User: The target is the ribonuclease P protein component from Chloroflexus: MRRANRLRRPAQFRRVRQTGRTFSSAWLTLTVAPGRRDGVRCGFITGRRLGKAVQRNRARRRVREAVRLLLPSLTTGYDLLFAIRSPEVIEAPFSQLQADIIRLLRQACLLTTPETEPVSPVSPTSLPQNERGSP

The starting design is a 73-residue minibinder: MSFEDMSEEEQIKYLEEDSPYARKLFKYLKEGKKISEEEFDRLAYKIIEDYGEDVIKFLEETVYKKWEKINQQ

Predicted starting complex, target first:
């Protein structure tokens, strides 16, 4: 995920937590606050109860990747904080994780294309055009 | 019990036991070493990712102020 799309400073995280609206599932909590008008910034946090450092890193990576794929579909002007509540995120099928994130984003009214329900095997969930462009 | 109930010294030890990013950041601050705001943010971000809300206030109000004092000399 690009630097421009990341919450990067403790003050940004605190502001989102203190002023944002919260939406929850069994796996995740999403907090949404107003941000820079022309951008979207995301943060991903765990807690020690989730597990060991390796497990926490894996959970964050999986959620971050699912959100990264959805960035083009997000309404701009908001800062998003994803808190991982359940260790089930670590091993859940990626399509189920993605569906849960989409449901939270819809509840928050952050999806720009309401016709998009792309849990289809025909539509690729990853970007195959990374064969030469990654530095 | 909770991170907020710990003393500052206890909070530093708690983070350093588990986080290489905390060990690196607190070493810089203890030595009075100037680091860029980008490097501070990078280290602080990694700590926030692992510890969540418990550490945000500590990093913003205590740790950032220490960095700011060193970096503005």
């Amino acid at each position: 995920m690009r630097r421009a799309n990341r919450l990067r400073r403790p003050a940004q995280f605190r502001r989102v937590r203190q002023t944002g609206r919260t939406f929850s599932s069994a796996w995740l909590t999403l907090t949404v606050a107003p941000g820079r008008r022309d951008g979207v910034r995301c943060g991903f946090i765990t807690g020690r109860r989730l597990g060991k450092a390796v497990q926490r890193n894996r959970a964050r990576r999986r959620v971050r990747e699912a959100v990264r794929l959805l960035l083009p579909s997000l309404t701009t002007g908001y800062d998003l904080l994803f808190a991982i509540r359940s260790p089930e995120v670590i091993e859940a099928p990626f399509s189920q994780l993605q569906a849960d994130i989409i449901r939270l984003l819809r509840q928050a009214c952050l999806l720009t294309t309401p016709e998009t329900e792309p849990v289809s095997p025909v539509s690729p969930t990853s970007l195959p055009q990374n064969e030469r462009g990654s530095p | 019990m909770s991170f907020e109930d710990m003393s500052e010294e206890e909070q530093i030890k708690y983070l350093e036991e588990d986080s290489p990013y905390a060990r690196k950041l607190f070493k810089y601050l203890k030595e009075g070493k100037k680091i860029s705001e980008e490097e501070f943010d990078r280290l602080a971000y990694k700590i926030i990712e692992d510890y969540g809300e418990d550490v945000i206030k500590f990093l913003e109000e205590t740790v950032y102020k220490k960095w700011e004092k060193i970096n503005q000399q």

What is the site like?

Advisor: It is rich in positive charge, with target arginines at positions including 6, 9, 14, 17, 48, 56 and 60. Among them lie the nonpolar Pro10, Phe13 and Ile45, and a loop containing Thr46 and Gly47. Every structure and binding verdict here comes from computation, not experiment.

User: How should p.Ile56Glu rank against the starting design?

Advisor: Below it, by prediction. The edit replaces a branched hydrocarbon in the binder's third helix with an acid. Neither design has a dependable placement on the target, so contacts cannot explain the drop.

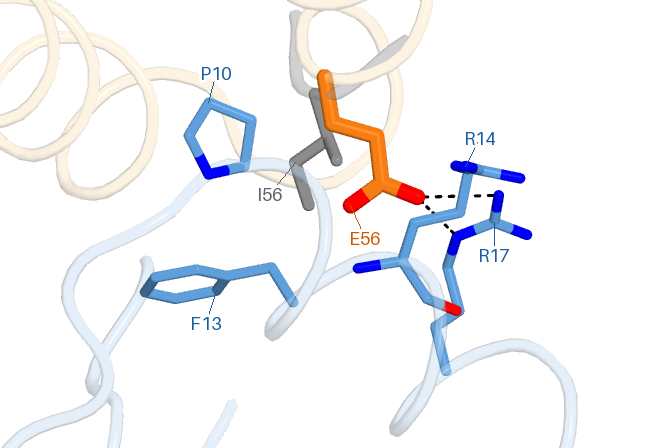
The p.Ile56Glu edit with target Pro10, Phe13, Arg14 and Arg17; in close-ups the old side chain is gray, the new one orange and target residues blue. Each close-up shows one of several predicted models, with close polar atoms joined by dashes; a bond that most other predictions lack is treated as absent in the text.

User: What consequence does p.Ile48Tyr/p.Asp50Trp/p.Ile56Tyr/p.Glu60Leu have for binding?

Advisor: Predicted binding becomes weaker. The third helix gains three aromatic rings and loses two acids, but its position on the target remains uncertain, and no single edit can be blamed.

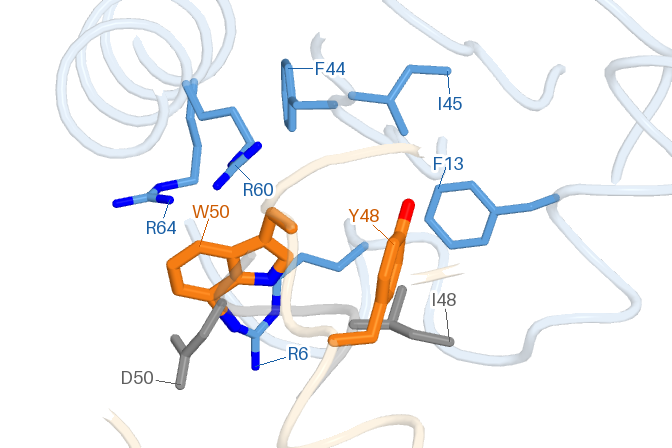
The p.Asp50Trp/p.Ile48Tyr edits with target Arg6, Phe13 and Arg60, the old binder overlaid on the new pose.

User: Does p.Tyr14Phe/p.Asp41Asn/p.Ile48Gly/p.Glu53Arg make this a weaker binder?

Advisor: Yes, it is predicted to be weaker. The first helix loses a hydroxyl, while the third becomes more positive and gains a flexible glycine. That charge may suit a basic site poorly, though there are no reliable contacts to check.

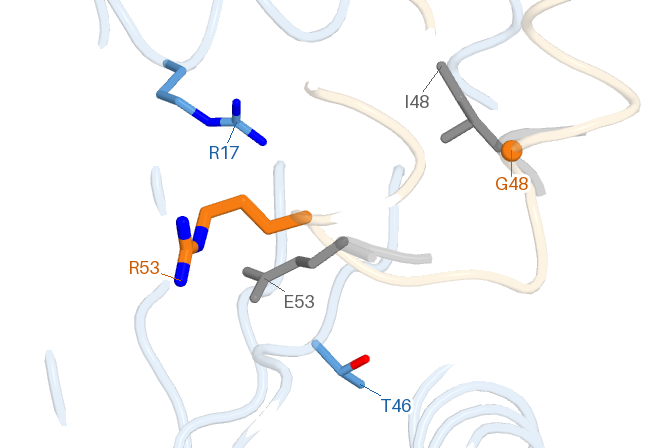
The p.Glu53Arg/p.Ile48Gly edits with target Arg17 and Thr46, the old binder overlaid on the new pose.

User: Where does p.Asp50Thr/p.Gly52Trp rank?

Advisor: Below the starting design in predicted binding. In the third helix, an acid turns neutral and the smallest residue becomes the largest. Without a settled pose, the cause stays open.

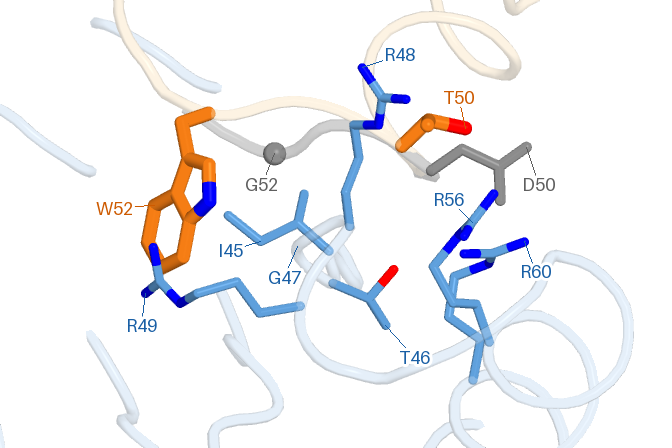
The p.Asp50Thr/p.Gly52Trp edits with target Thr46, Gly47, Arg56 and Arg60.

User: What does p.Asp50Thr/p.Glu60Tyr do to binding?

Advisor: Computed binding weakens. Removing two acids from the third helix could reduce attraction to the target's arginines, but again no trustworthy pose supports an explanation. The starting sequence remains the best design so far.

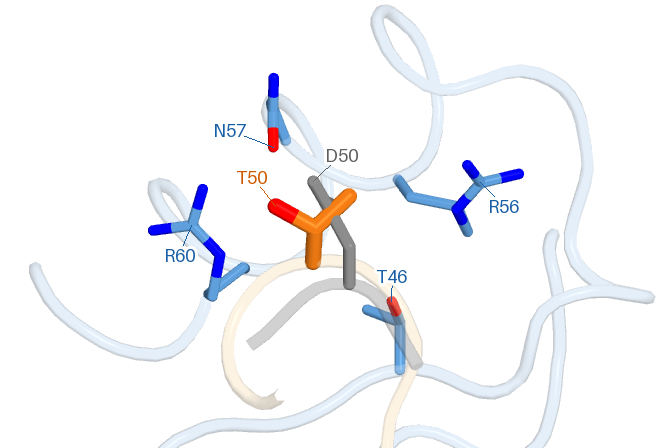
The p.Asp50Thr edit with target Thr46, Arg56, Asn57 and Arg60.

User: Does p.Tyr14Trp weaken binding?

Advisor: No, predicted binding is far stronger. The tyrosine design has no defined placement, whereas this one settles onto the target. Binder Trp14, in the first helix, lies against target Arg48 and hydrogen-bonds to it through the backbone. The larger indole ring plausibly offers a better surface for arginine's flat, charged end. This edit is carried forward.

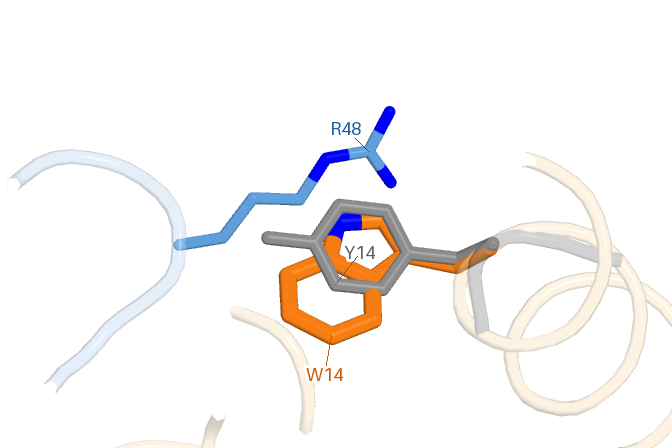
The p.Tyr14Trp edit with target Arg48, the old binder overlaid on the new pose.

User: How does p.Glu53Gln/p.Tyr64Lys rank against the best design so far?

Advisor: Above it, by prediction. In the third helix, binder Glu53 rests against target Ile45, Thr46 and Ala83. Gln53 trades the Ile45 contact for Gly47, keeps a backbone-to-backbone hydrogen bond with Thr46 and adds a backbone bond to target Arg17, which binder Ile56 stops touching.

Binder position 64 makes no lasting contact either way. That points toward the glutamine, but the round does not separate the edits. Both are kept.

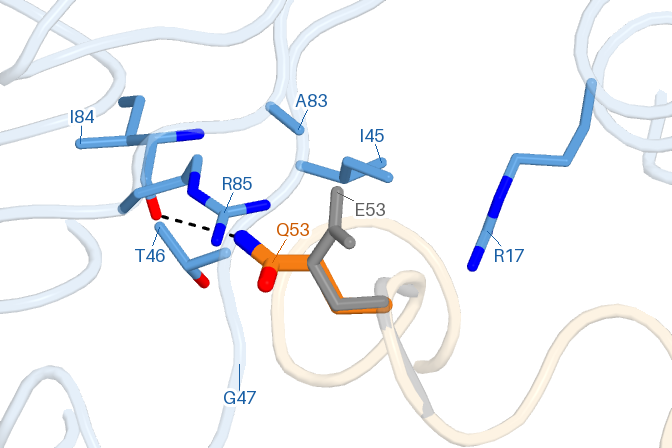
The p.Glu53Gln edit with target Arg17, Ile45, Thr46, Gly47 and Ala83.

User: What follows from p.Asp41Glu/p.Ile56Pro?

Advisor: Predicted binding becomes much weaker. Binder Asp41 touches target Pro10, while the longer Glu41 forms a salt bridge with target Arg9. Binder Pro56 keeps isoleucine's contacts with target Phe13 and Arg14 and adds Pro10. Elsewhere, however, binder Glu49 loses its salt bridge to target Arg6, and binder Tyr51 lets go of target Arg56. Proline lacks a backbone amide hydrogen and may distort the third helix.

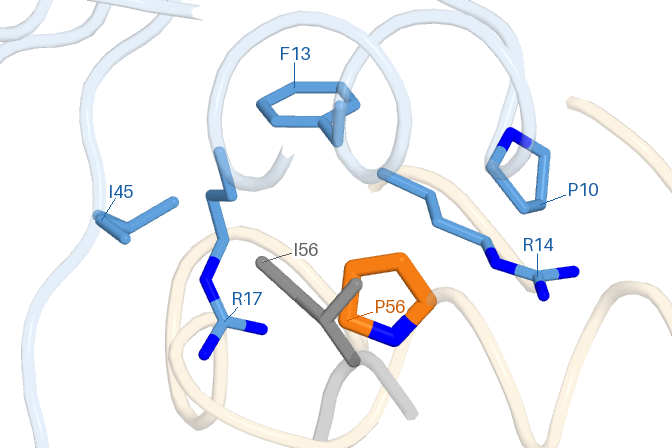
The p.Ile56Pro edit with target Pro10, Phe13 and Arg14.

User: Is the binder weaker with p.Asp41Ile/p.Glu60Ile?

Advisor: Yes, far weaker by prediction, with no reliable placement. Beforehand, both binder acids touch target Pro10, and Glu60 also meets target Ala11 and Arg14. Isoleucines may be poor substitutes because this nonpolar spot is surrounded by positive charge.

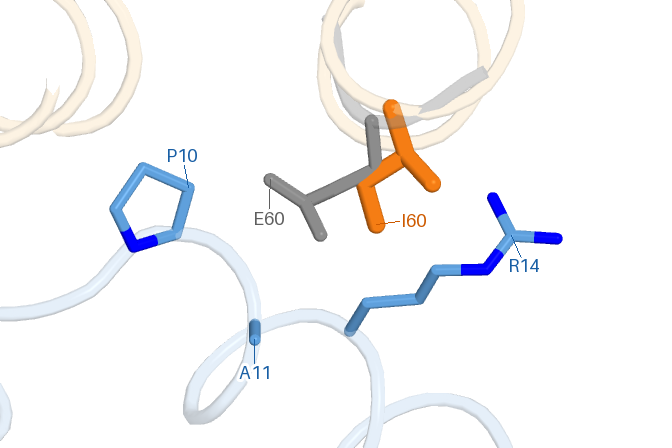
The p.Glu60Ile edit with target Pro10, Ala11 and Arg14, the variant overlaid on the earlier pose.

User: How should p.Asp41Ser/p.Glu61Arg be ranked?

Advisor: Far below the best design so far in computed binding. Binder position 41 exchanges its contact with target Pro10 for a hydrogen bond to Arg9, and binder Asp54 gains one to the backbone of target Arg48. But binder Glu61 forms a salt bridge with target Arg14, which Arg61 only grazes. Turning that pair into like charges is a likely cost.

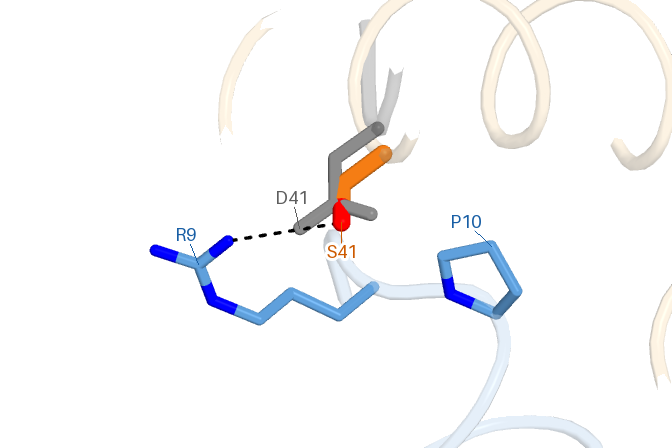
The p.Asp41Ser edit with target Arg9 and Pro10.

User: What effect does p.Glu17Asp/p.Asp18Asn/p.Tyr45Phe/p.Glu68Lys have?

Advisor: Predicted binding becomes stronger. In the first helix, binder positions 17 and 18 give up salt bridges to target Arg48 and Arg56, respectively. In the third, Phe45 loses tyrosine's hydrogen bond to target Arg6 but stays against Arg8 and Phe13. Binder position 68 has no persistent contact before or after.

Elsewhere, binder Trp14 loses its backbone bond to target Arg48, while binder Phe3 gains packing against that arginine and binder Asp54 bonds to its backbone. Binder Asp50 adds a backbone-to-backbone bond with target Gly47. A better fit along this loop may outweigh the losses, though no edit can be credited alone. All four are carried forward.

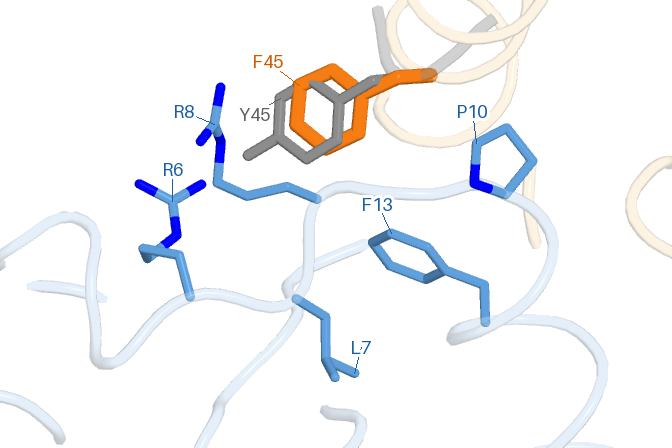
The p.Tyr45Phe edit with target Arg6, Arg8 and Phe13.

User: Does p.Asp41Tyr/p.Gly52Leu make binding weaker?

Advisor: Yes, much weaker in the prediction, and the pose becomes uncertain. Before the edits, binder Asp41 touches target Pro10, and the backbone of binder Gly52 hydrogen-bonds to target Arg17 and Thr46. Such a close approach may leave no room for leucine.

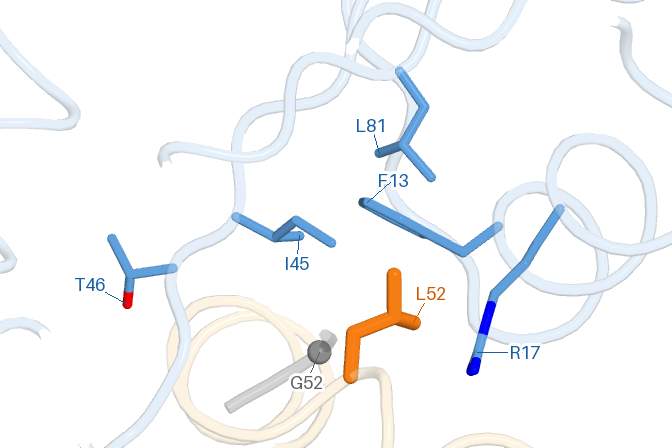
The p.Gly52Leu edit with target Phe13, Arg17, Ile45 and Thr46.

User: Where does p.Asp41Arg rank on its own?

Advisor: About level with the best design so far, by prediction. Like aspartate, binder Arg41 touches target Pro10, although it brings a positive charge near target Arg9. Binder Tyr51 gains contact with target Gly47. This tolerance suggests that earlier losses involving binder position 41 owe more to the accompanying edits, though those substitutions differ. The aspartate stays.

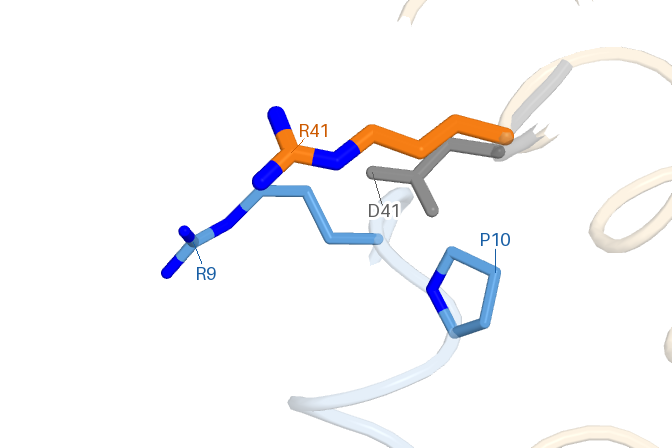
The p.Asp41Arg edit with target Arg9 and Pro10.

User: What happens to binding with p.Trp14Arg/p.Gly52Asp?

Advisor: It is predicted to become far weaker, with no dependable pose. The binder ring lying against target Arg48 gives way to a like charge, and the glycine bonded to target Arg17 and Thr46 acquires a side chain. Repulsion, crowding or both could be responsible.

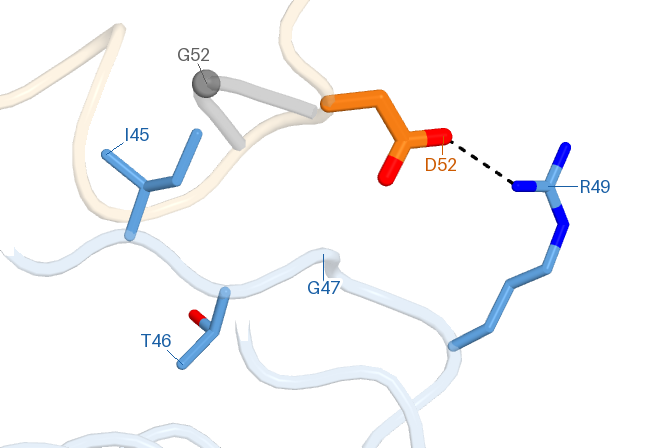
The p.Gly52Asp edit with target Ile45, Thr46 and Gly47.

User: Does p.Trp14Tyr/p.Phe45Tyr give a weaker binder?

Advisor: Yes, a far weaker one by prediction. Binder Tyr14 only brushes target Arg48, where tryptophan packs, and binder Phe3 loses that contact. Binder Tyr45 keeps target Arg8 and Phe13 and adds Leu7. Binder Glu49 switches its salt bridge from target Arg6 to Arg60, and binder Asp50 loses its bond to target Gly47.

New contacts with target Arg9 and Arg17 evidently do not compensate. Given the earlier single edit at binder position 14, losing tryptophan is the likelier cause.

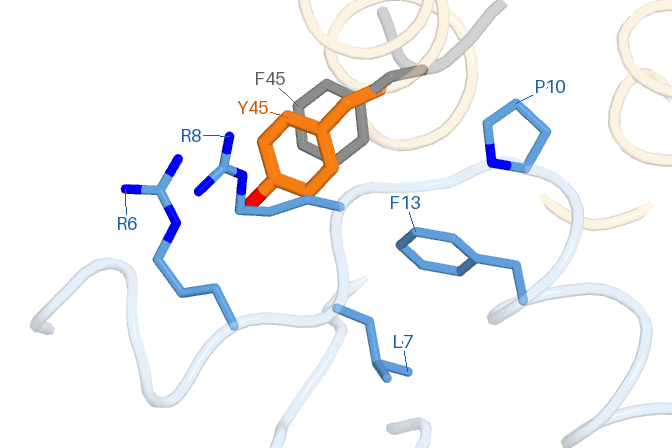
The p.Phe45Tyr edit with target Arg6, Leu7, Arg8 and Phe13.

User: How does p.Glu49Pro/p.Glu61Gln compare with the best design so far?

Advisor: It falls far below in predicted binding and cannot be placed reliably. Binder Glu49 and Glu61 form salt bridges with target Arg6 and Arg14, respectively, and the edits remove both charges. Proline might also disturb the bonds from the Glu49 backbone to target Thr46 and Arg60.

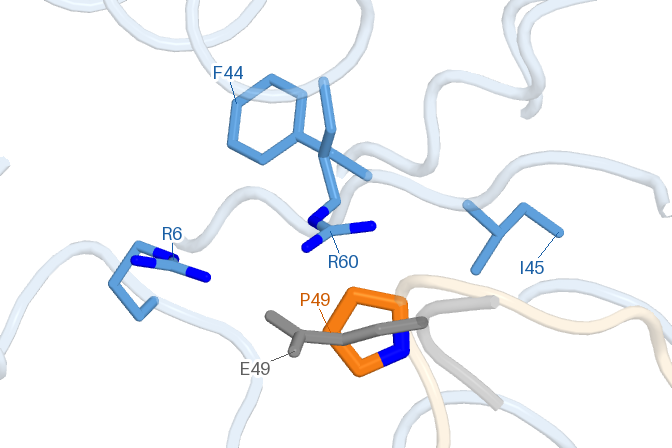
The p.Glu49Pro edit with target Arg6, Phe44, Ile45 and Arg60.

User: What is the consequence of p.Glu49Ala/p.Asp50Ile/p.Gln53Val/p.Glu60Asn?

Advisor: Computed binding becomes much weaker, and no clear pose emerges. The binder loses the acids that pair with target Arg6, Arg56 and Arg60, another beside target Arg14, and the glutamine lying along target Ile45 to Gly47. Reduced charge complementarity is a plausible cause, but the individual effects are unresolved.

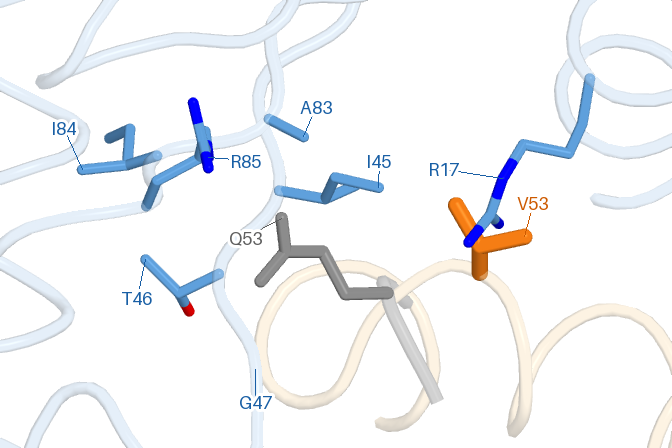
The p.Gln53Val edit with target Ile45, Thr46, Gly47 and Ala83, the variant overlaid on the earlier pose.

User: Is binding weaker with p.Ala44Ile/p.Ile48Lys?

Advisor: Yes, far weaker as modelled, with the placement in doubt. Binder Ala44 and Ile48 both sit against target Pro10, and Ile48 also meets target Phe13. The bulkier Ile44 may crowd this patch, while Lys48 would put a charge on its nonpolar surface.

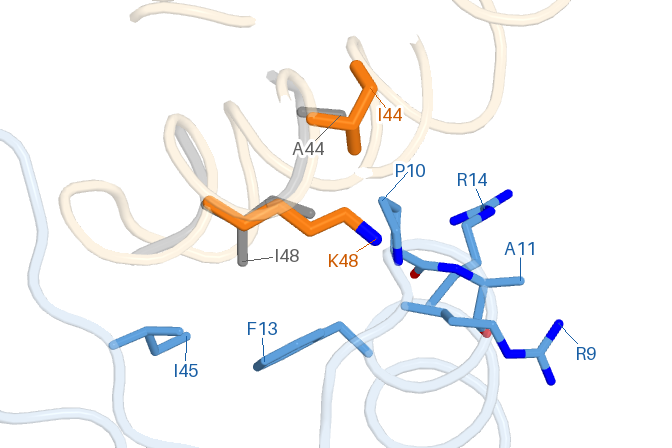
The p.Ala44Ile/p.Ile48Lys edits with target Pro10 and Phe13, the variant overlaid on the earlier pose.

User: How should p.Gly52Ala/p.Lys57Tyr rank?

Advisor: Far below the best design so far by prediction, without a settled pose. Even a methyl group may obstruct the approach of binder Gly52 to target Arg17 and Thr46. However, binder Lys57 lies against target Arg14, and a rigid ring there could also contribute.

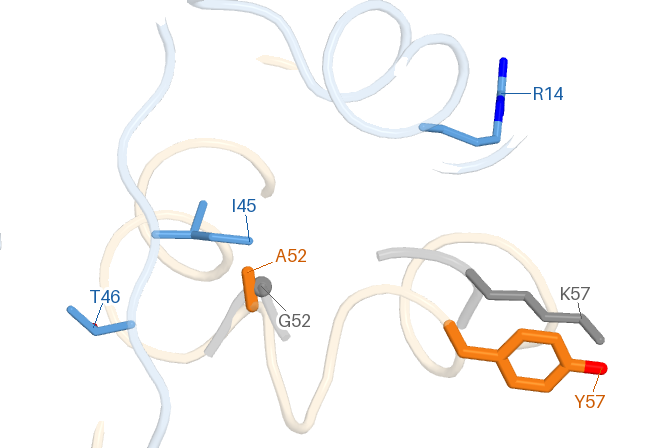
The p.Gly52Ala/p.Lys57Tyr edits with target Arg14, Ile45 and Thr46.

User: Which design is best overall?

Advisor: The one carrying p.Tyr14Trp/p.Glu17Asp/p.Asp18Asn/p.Tyr45Phe/p.Glu53Gln/p.Tyr64Lys/p.Glu68Lys, which has a confidently modelled interface and far better predicted binding than the start: MSFEDMSEEEQIKWLEDNSPYARKLFKYLKEGKKISEEEFDRLAFKIIEDYGQDVIKFLEETVKKKWKKINQQ

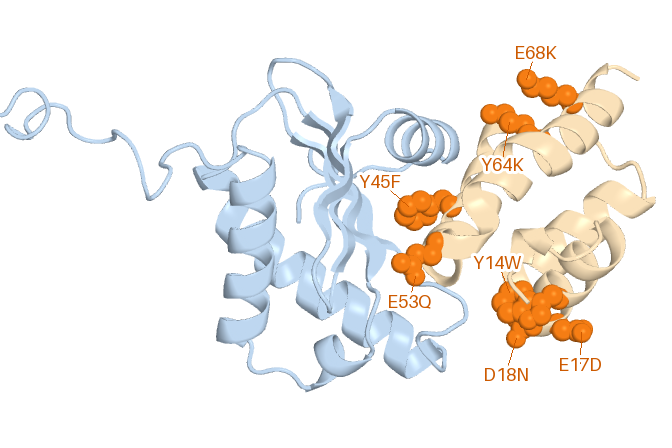
The final complex, with the target pale blue, the binder pale orange and side chains that differ from the start as orange spheres.

User: What does this target want from a binder?

Advisor: The predictions favor tryptophan at binder position 14, against target Arg48, the only gain traced to a single edit. Most other contacts come from the third helix, where the evidence rests largely on combined edits.

There, the favored design covers target Pro10 and Phe13 with a small Ala44, an aromatic Phe45 and an aliphatic Ile48, while binder Ile56 meets target Phe13 and Arg14. Binder residues 49, 50, 52 and 53 hydrogen-bond through their backbones to target Thr46, with glycine at 52 and glutamine at 53. Acids meet the surrounding arginines: binder Glu49 pairs with target Arg6, Asp50 with target Arg56 and Arg60, and Glu61 with target Arg14, which binder Glu60 also touches.

The predictions argue against any side chain at binder position 52, proline in the third helix, charge on the nonpolar patch and removal of those acids. Not every acid is needed, though: binder position 41 tolerates arginine, and predicted binding improves in a round that gives up the salt bridges at positions 17 and 18.